# Refining an antibody Fv against a DUF4258 domain-containing protein

The surface covered by this antibody fragment comprised a stretch of β-strand, the helix leading into it, some neighbouring loops and the helical C-terminal end of the target, a DUF4258 domain-containing protein from Micrococcales. All structures and binding outcomes described here came from computation, and none from experiment.

Target sequence: MPIEWTTSAGKHKVPREDVLYAIANATGSEELQGHPGETTTVYVGHPHGQTDRYIEVIVAVRPPATLTIFHAMPLTDLYRHLI

Starting Fv: VH: QVQLTESGPGLVAPSQSLSITCTVSGFSLTRNPVHWVRQPPGKGLEWLVVIYLFGGASYNSALKSRLSISKDNSKSQVFLKMNSLQTDDTAMYYCARKRPMDYWGQGTTLTVSS VL: DIELTQSPATLSVTPGDSVSLSCRASQSVSDYLHWYQQKSHESPRLLIKYATTLESGIPSRFSGSGSGTDFTLSINSVETEDFGMYFCQQAYSSVVTFGGGTKLEIK

Modelled complex:
């Protein structure tokens, strides 16, 4: 599945490899309100092994095969329940 | 309604392996991590391991070499394996959801004895 | 690993007394400190999350305070149903740890 990265995904300067690690090793997730025809999910996870830091990553999936990452930043209180 | 239910062998001989299962309902394993916690008789709680949404795990540092965890999301089951059992592994074994742990199973007793 | 030290090990009280239970962490856990109650022959029950937030359904006589390394669970006017074990837990680290527990028992 090809991955698209918006400009906003880079706003907080989280490396792409850390974003992908956090999604793959997510500690929690929640479905968010998003655009019709897309499923929008926030994932919380560590940016890499051997750390206690968390990041939040928001992903939209548009069938049949588009995955877009448009938000990645250090964990905020809004999503701390997903650790 | 959220439920977690542990099942296991009850009695196991020393040096053997433990296999116990947590069966969950009322929530998805793809959206919620599950922990294992044990409690020896008359003693405190000892955290063992968590399995995250997509199969990643974090382990109790002292027990990591003896523990493994896996799950089957479609069957709503989490599997704990512990190798090289000794008598001091005798305990009640709980599974619990999330961090902090908002729902707990009733536990399953493991006795390790000759 | 982050070690949690609970004190005292045992509190003997009469119903109606007010009590405080201590939990001290070996390093800062911010407010990622949670409290559980365990009555005899029961599973643990979440009481307080994030040091100060009461879990839904928990009586208001329970309260939590502290941040960093020093935390307190307070019970105002202990009731007979409150006797049992109390555990603190840090969930700051990917390796979760519990304190050794405080037993609250009838005097």
């Amino acid at each position: 599945m090809p991955i698209e990265w918006t400009t906003s995904a880079g706003k907080h300067k989280v490396p792409r490899e850390d974003v992908l690690y956090a999604i793959a090793n997510a500690t929690g997730s929640e479905e968010l309100q998003g655009h019709p025809g897309e499923t929008t999910t926030v994932y919380v996870g560590h940016p890499h092994g051997q750390t206690d830091r968390y990041i939040e990553v928001i992903v939209a999936v548009r069938p049949p095969a588009t995955l877009t990452i448009f938000h990645a930043m250090p964990l905020t209180d809004l999503y701390r329940h997903l650790i | 309604q959220v439920q977690l239910t542990e099942s296991g062998p009850g009695l196991v001989a020393p040096s053997q392996s433990l296999s116990i299962t947590c069966t969950v309902s009322g929530f998805s394993l793809t959206r919620n991590p599950v922990h294992w916690v044990r409690q020896p008789p008359g003693k405190g709680l000892e955290w063992l391991v968590v399995i995250y949404l997509f199969g990643g795990a974090s382990y109790n540092s002292a027990l990591k070499s003896r523990l493994s965890i896996s799950k089957d999301n479609s069957k709503s089951q989490v599997f704990l394996k512990m190798n090289s059992l000794q008598t001091d592994d005798t305990a009640m074994y709980y599974c619990a959801r999330k961090r902090p742990m908002d729902y707990w199973g009733q536990g399953t007793t493991l006795t390790v004895s000759s | 690993d982050i070690e949690l030290t609970q004190s005292p090990a045992t509190l003997s009280v009469t119903p109606g007394d007010s009590v405080s239970l201590s939990c001290r962490a070996s390093q800062s856990v911010s407010d990622y400190l949670h409290w559980y109650q365990q009555k005899s022959h029961e599973s643990p029950r979440l009481l307080i999350k994030y040091a100060t937030t009461l879990e839904s359904g928990i009586p208001s006589r329970f309260s939590g305070s502290g941040s960093g390394t020093d935390f307190t669970l307070s019970i105002n006017s202990v009731e007979t149903e409150d006797f049992g074990m109390y555990f603190c837990q840090q969930a700051y680290s990917s390796v979760v740890t519990f304190g050794g527990g405080t037993k609250l028992e009838i005097k």

Numbering is sequential along each chain and follows no antibody scheme. At the start, heavy-chain CDR-H2 lay against target A26 to S29, while the light chain reached target D52, R80 and I83. A script chose the replacements, and each variant was built on the running best and compared with it.

## Light-chain A91->F

Light-chain A91->F, in CDR-L3, was predicted to be deleterious. The alanine had only grazed target I83, and with phenylalanine the complex could not be modelled reliably. There may have been too little room for a ring.

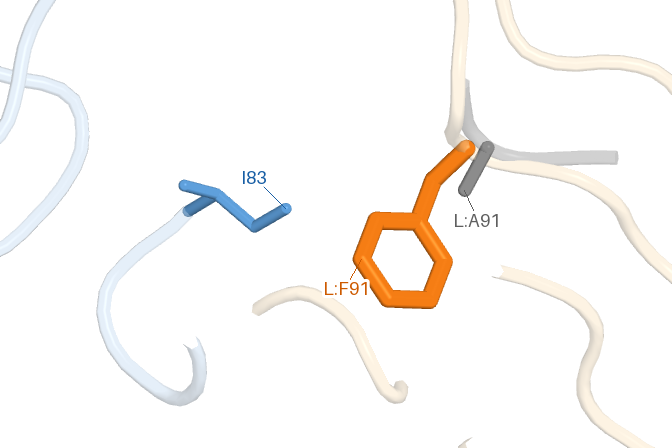
Light-chain A91->F beside target I83, with the old side chain gray, the new one orange and target residues blue. These views use one predicted model apiece and draw its polar contacts as dashes; the text follows the consensus of the predictions, so the two can differ.

## Light-chain S94->N

The prediction for light-chain S94->N, further along CDR-L3, was deleterious. The serine's backbone had hydrogen-bonded to target D52. Asparagine could in principle do the same, but the variant had no dependable pose, so the cause remained unclear.

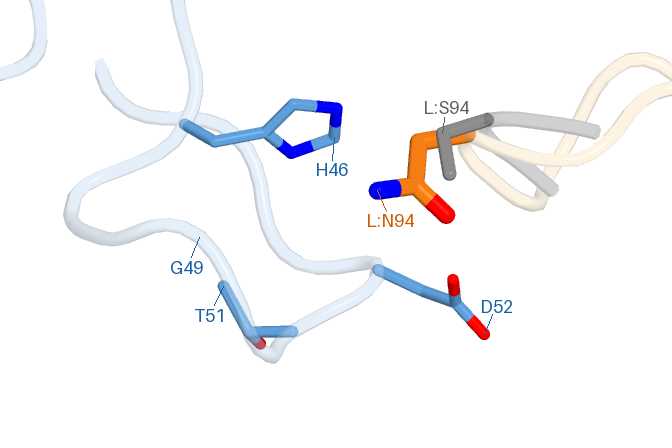
Light-chain S94->N with target H46, G49, T51 and D52.

## Heavy-chain Y52->L

Heavy-chain Y52->L, in CDR-H2, was also predicted to be deleterious. The tyrosine had rested against target T27, and the leucine variant could not be placed with certainty. In this setting, the smaller side chain may have covered the strand less well.

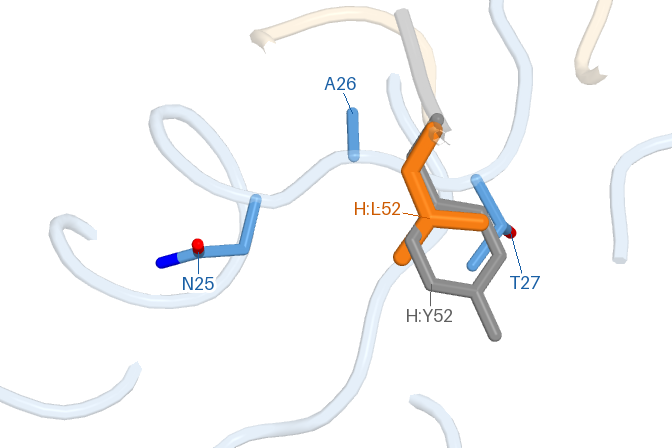
Heavy-chain Y52->L, overlaid on the earlier pose, with target N25, A26 and T27.

## Heavy-chain N32->L with light-chain Y92->S and S94->N

Combining heavy-chain N32->L with light-chain Y92->S and S94->N was predicted to be deleterious. Heavy-chain N32 had made no consistent contact, light-chain Y92 had brushed target D52 and Y54, and light-chain S94 had bonded to D52. No reliable pose emerged to separate their effects, and the starting design remained the running best.

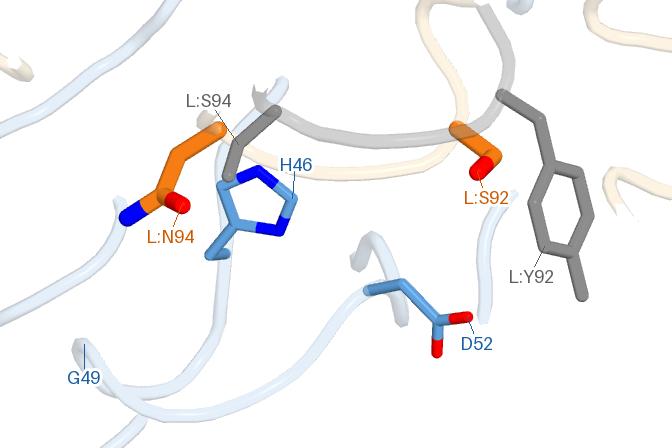
Light-chain S94->N and Y92->S near target H46, G49 and D52.

## Heavy-chain R31->N and R99->K with light-chain Y92->S

Heavy-chain R31->N and R99->K, together with light-chain Y92->S, were predicted to be beneficial, and all three were carried forward. In CDR-H1, a salt bridge to target E31 gave way to a faint contact between the asparagine and target S29. In CDR-H3, lysine kept the arginine's contact with target I83 but not its hydrogen bond to Y54. The new light-chain serine made no lasting contact.

Light-chain Y32 gained contact with target R80, while the hydrogen bonds from light-chain Y50 to R80 and from light-chain S93 to D52 disappeared. These changes did not readily explain the gain, though they suggested that the E31 salt bridge was dispensable.

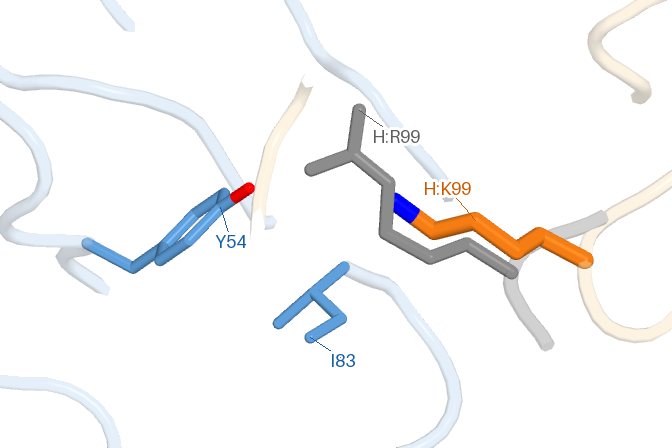
Heavy-chain R99->K beside target Y54 and I83.

## Heavy-chain F54->I with light-chain Y32->W and S94->D

A strongly deleterious effect was predicted for heavy-chain F54->I with light-chain Y32->W and S94->D. Heavy-chain F54 had covered target I23, A24, A26 and Y43, light-chain Y32 had lain against R80 and I83, and light-chain S94 had skimmed H46 and Y54. The variant had no trustworthy pose. Reshaping two aromatic contacts could have been responsible, as could adding an acid near target D52.

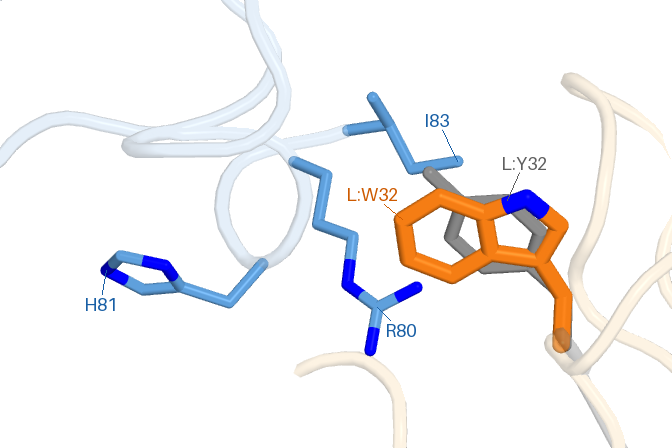
Light-chain Y32->W, overlaid on the earlier pose, with target R80, H81 and I83.

## Heavy-chain N32->L, P33->I and Y52->L with light-chain S94->N

Heavy-chain N32->L, P33->I and Y52->L with light-chain S94->N were predicted to be beneficial, giving a new running best. The pose shifted. Heavy-chain L32 now brushed target T27, I33 sat against it more fully than the proline had, and L52 moved from T27 to N25. Light-chain N94 lay loosely near target N25, T27 and H46, and light-chain Y32 lost its contacts with R80 and I83.

Heavy-chain T30 and N31 gained hydrogen bonds to target S29, including a main-chain pairing from N31. Removing the proline may have let CDR-H1 settle along the strand, although no replacement was isolated. Two of them had been deleterious alone in the earlier predictions, so context evidently mattered.

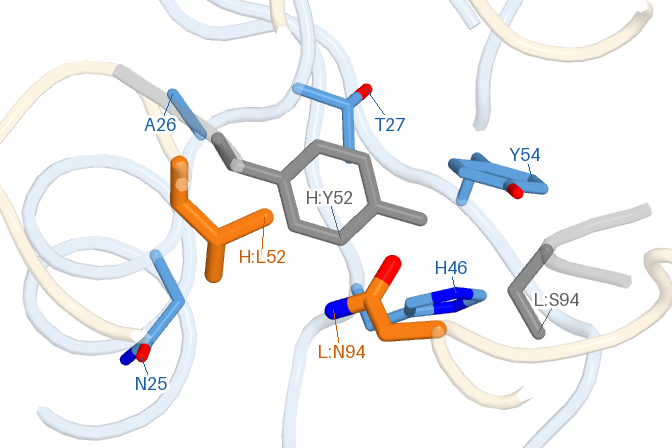
Heavy-chain Y52->L and light-chain S94->N with target N25, A26, T27, H46 and Y54.

## Heavy-chain I33->G and L53->A with light-chain S92->A and N94->L

The set of heavy-chain I33->G and L53->A with light-chain S92->A and N94->L was predicted to be deleterious. Heavy-chain L53 had spanned target A26 to S29 and Y43, with a main-chain hydrogen bond to A26. Alanine lost that bond and kept only glancing contacts, glycine scarcely reached T27, and heavy-chain F54 left I23 and Y43. Light-chain A92 and L94 gained contact with target D52 and H46, respectively, but such gains apparently could not offset the thinner cover over the strand.

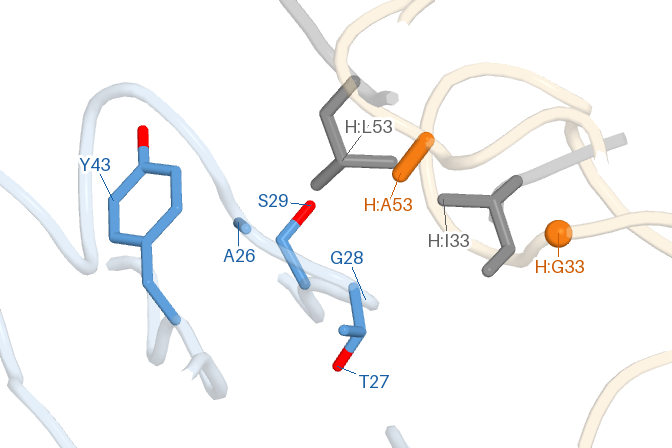
Heavy-chain L53->A and I33->G with target A26 to S29 and Y43.

## Heavy-chain L53->Q

On its own, heavy-chain L53->Q was predicted to be strongly deleterious. The leucine's contacts along the strand gave way to an uncertain pose. Glutamine is similar in size but polar, which suggested that the patch around target A26, G28 and Y43 needed a hydrophobic partner.

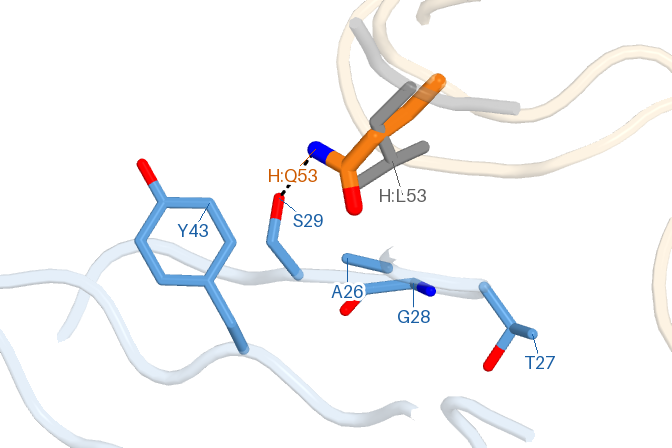
Heavy-chain L53->Q with target A26 to S29 and Y43.

## Heavy-chain N31->R and K99->Y with light-chain S92->G

Heavy-chain N31->R and K99->Y with light-chain S92->G gave a strongly deleterious prediction. Arginine kept the main-chain pairing with target S29 but lost the asparagine's other bonds to it. Tyrosine still met target I83 but lacked the hydrogen bond to Y54 that lysine made in the running best. Glycine lost light contacts with target H46 and Y54. The missing polar interactions were a plausible cause, though their shares could not be separated.

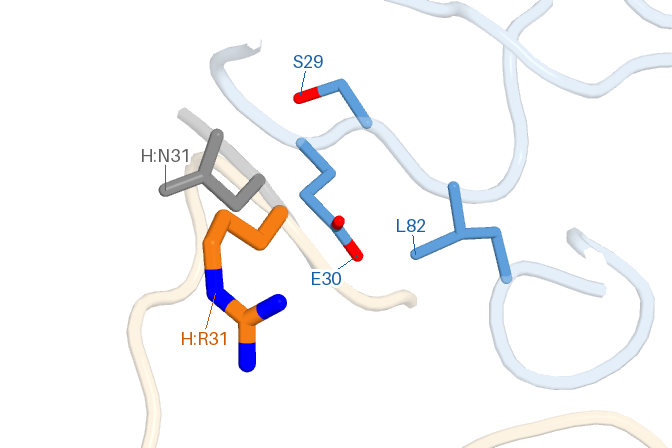
Heavy-chain N31->R near target S29, E30 and L82.

## Heavy-chain L53->W

Heavy-chain L53->W was predicted to be strongly deleterious. Where leucine had fitted against target A26 to S29 and Y43, tryptophan yielded no reliable arrangement. Hydrophobicity alone therefore seemed insufficient, and the bulky indole may have prevented the close approach needed for main-chain bonding to A26.

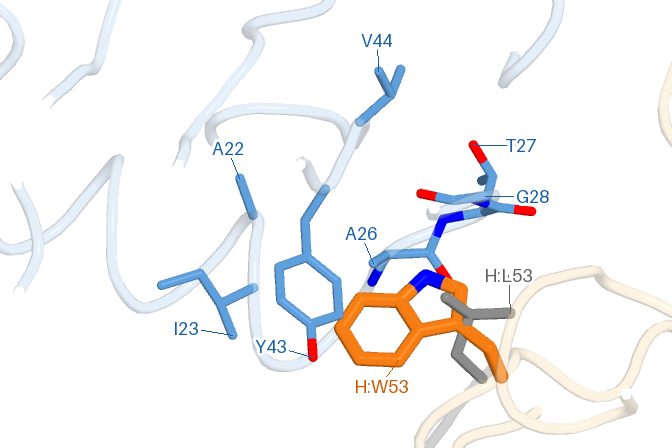
Heavy-chain L53->W, overlaid on the earlier pose, with target residues including I23, A26, T27, G28 and Y43.

## Heavy-chain I33->A

Heavy-chain I33->A was predicted to be beneficial and entered the running best. The isoleucine's side-chain contact with target T27 was exchanged for a hydrogen bond between the two backbones, and light-chain Y32 moved from target D52 back to I83. A methyl group probably let CDR-H1 approach the strand more closely. Glycine had not formed this bond, perhaps because of its flexibility or the replacements accompanying it.

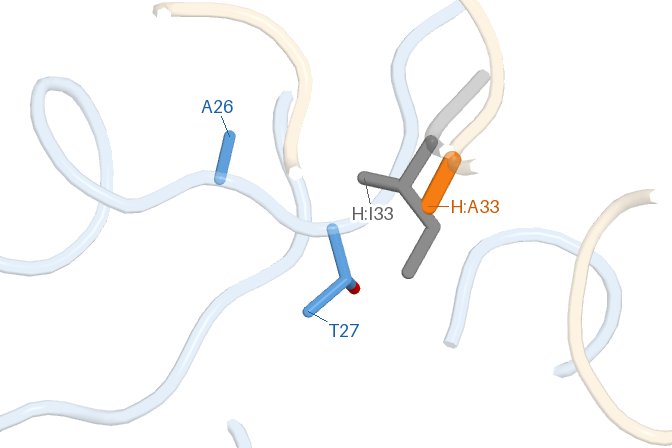
Heavy-chain I33->A beside target A26 and T27.

## Light-chain D31->S, Y50->E and N94->S

Together, light-chain D31->S, Y50->E and N94->S were predicted to be deleterious. The salt bridge to target R80 moved from position 31 in CDR-L1 to position 50 in CDR-L2, and light-chain Y32 gained a hydrogen bond to R80. However, the tyrosine's bond to the R80 backbone and its contact with target I83 were lost, while position 94 remained peripheral. The relocated charge pair apparently did not make up for the original arrangement.

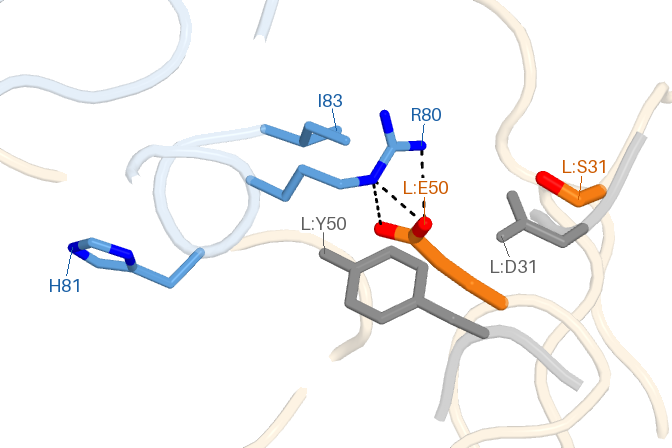
Light-chain Y50->E and D31->S with target R80, H81 and I83.

## Heavy-chain L52->Q and F54->R with light-chain S92->Y

For heavy-chain L52->Q and F54->R with light-chain S92->Y, the predicted effect was strongly deleterious. Heavy-chain L52 had lain against target T27 and F54 against A24 and Y43, while light-chain S92 had grazed H46, D52 and Y54. The variant could not be positioned reliably. Polar groups probably suited the CDR-H2 contact surface poorly, although the added tyrosine may have contributed.

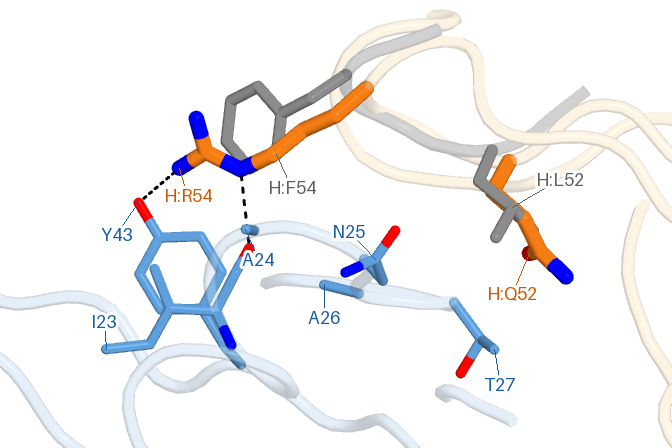
Heavy-chain F54->R and L52->Q with target I23 to T27 and Y43.

## Heavy-chain M101->F

Heavy-chain M101->F, in CDR-H3, was predicted to be beneficial and was kept. Neither side chain made sustained contact with the target, so the interface offered no direct explanation. The ring may have supported the loop or the pairing of the two variable domains.

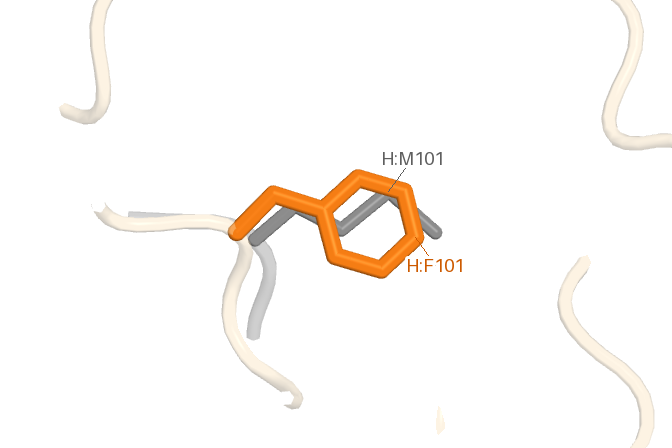
Heavy-chain M101->F, with no target residue close enough to be drawn.

## Light-chain A91->M

Light-chain A91->M was predicted to be strongly deleterious. The alanine had lightly touched target Y54 and I83. The methionine's backbone formed a hydrogen bond to Y54, but heavy-chain L53 lost contact with target S29. As with phenylalanine, extra bulk here may have disturbed how the Fv sat on the target.

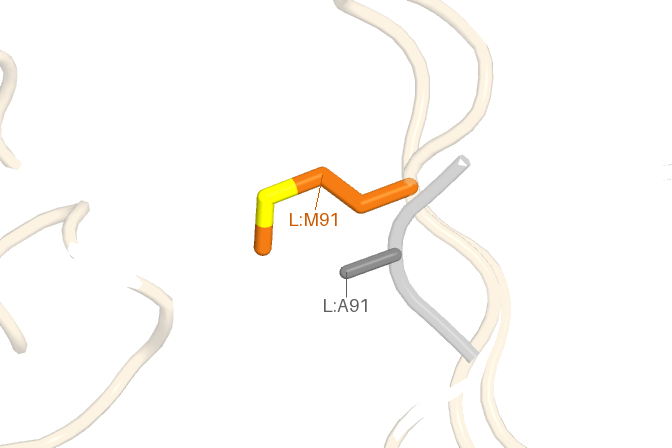
Light-chain A91->M, with no target residue close enough to be drawn.

## Heavy-chain L53->Y, F54->Y and K99->W with light-chain S92->Y

Heavy-chain L53->Y, F54->Y and K99->W with light-chain S92->Y were predicted to be strongly deleterious. Heavy-chain L53 and F54 had covered the strand and adjoining helix, while heavy-chain K99 and the backbone of light-chain S92 had hydrogen-bonded to target Y54. No dependable pose remained. Crowding was a reasonable inference, consistent with tryptophan at position 53, but no single replacement could be blamed.

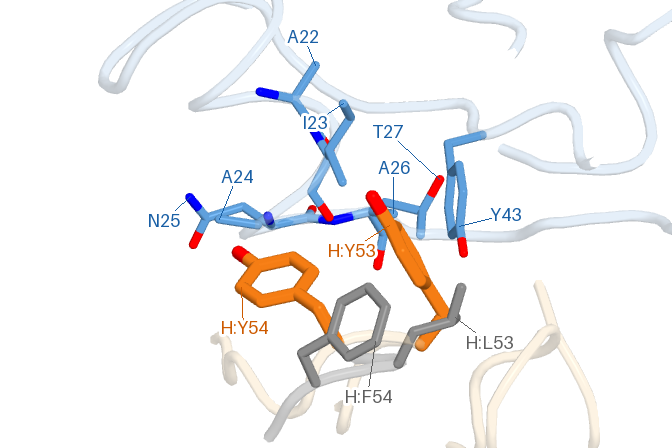
Heavy-chain L53->Y and F54->Y, overlaid on the earlier pose, with target A22 to T27 and Y43.

## Light-chain D31->L

The predicted effect of light-chain D31->L was deleterious. The aspartate had formed a salt bridge with target R80, whereas leucine made no persistent contact. Made alone, this replacement supported a role for the charge pair, in keeping with the earlier variant carrying serine here.

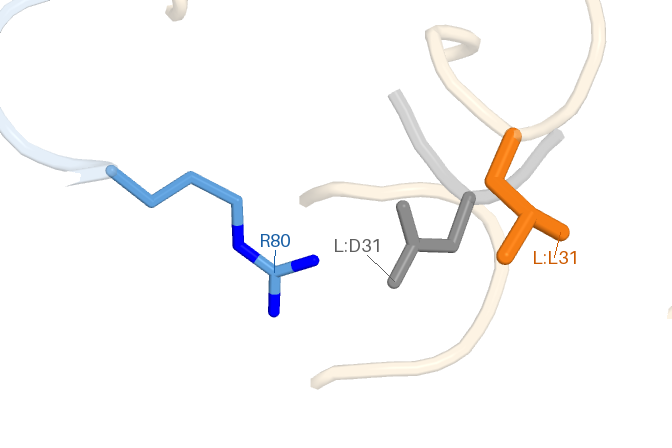
Light-chain D31->L beside target R80.

## The resulting design and what the target wanted

The best design overall was the variant that introduced heavy-chain M101->F. Relative to the start, it also carried heavy-chain R31->N, N32->L, P33->A, Y52->L and R99->K, and light-chain Y92->S and S94->N. It was predicted to bind far better than the starting Fv, with a confidently modelled interface.

Final Fv: VH: QVQLTESGPGLVAPSQSLSITCTVSGFSLTNLAVHWVRQPPGKGLEWLVVILLFGGASYNSALKSRLSISKDNSKSQVFLKMNSLQTDDTAMYYCARKKPFDYWGQGTTLTVSS VL: DIELTQSPATLSVTPGDSVSLSCRASQSVSDYLHWYQQKSHESPRLLIKYATTLESGIPSRFSGSGSGTDFTLSINSVETEDFGMYFCQQASSNVVTFGGGTKLEIK

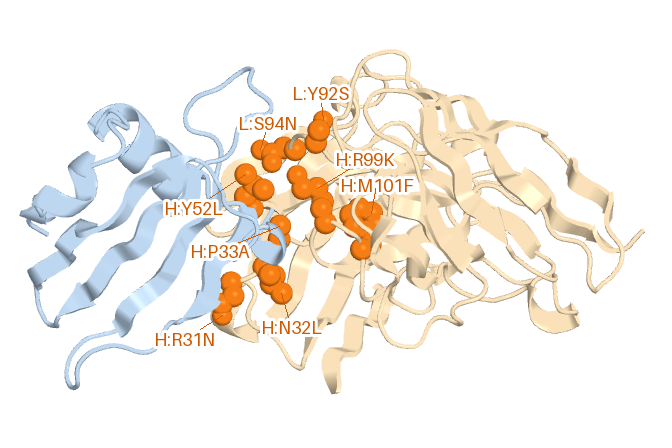
The final complex, with the target pale blue, the binder pale orange and side chains that differ from the start as orange spheres.

Along the target strand, the predictions favored close backbone pairing: heavy-chain L53 with A26, A33 with T27 and N31 with S29, supported by heavy-chain T30. This went with alanine at heavy-chain position 33 and a medium-sized aliphatic side chain at 53. Beside them, heavy-chain L52 covered target T27, and the ring of F54 covered I23, A24 and Y43.

At the target's C-terminal end, the favored designs kept an acid at light-chain position 31 opposite R80, and light-chain tyrosines 32 and 50 around R80 and I83. Heavy-chain K98 bonded to the target H81 backbone, while heavy-chain K99 lay against I83 and shared target Y54 with the backbone of light-chain S92. Away from the contact surface, phenylalanine was preferred to methionine at heavy-chain position 101.

The predictions argued against polar or bulky side chains at heavy-chain position 53, anything large at light-chain position 91, and loss of the acid at light-chain position 31. Less firmly, since they came only in combinations, they disfavored shrinking heavy-chain L53, replacing heavy-chain F54 and putting aromatics at heavy-chain position 99.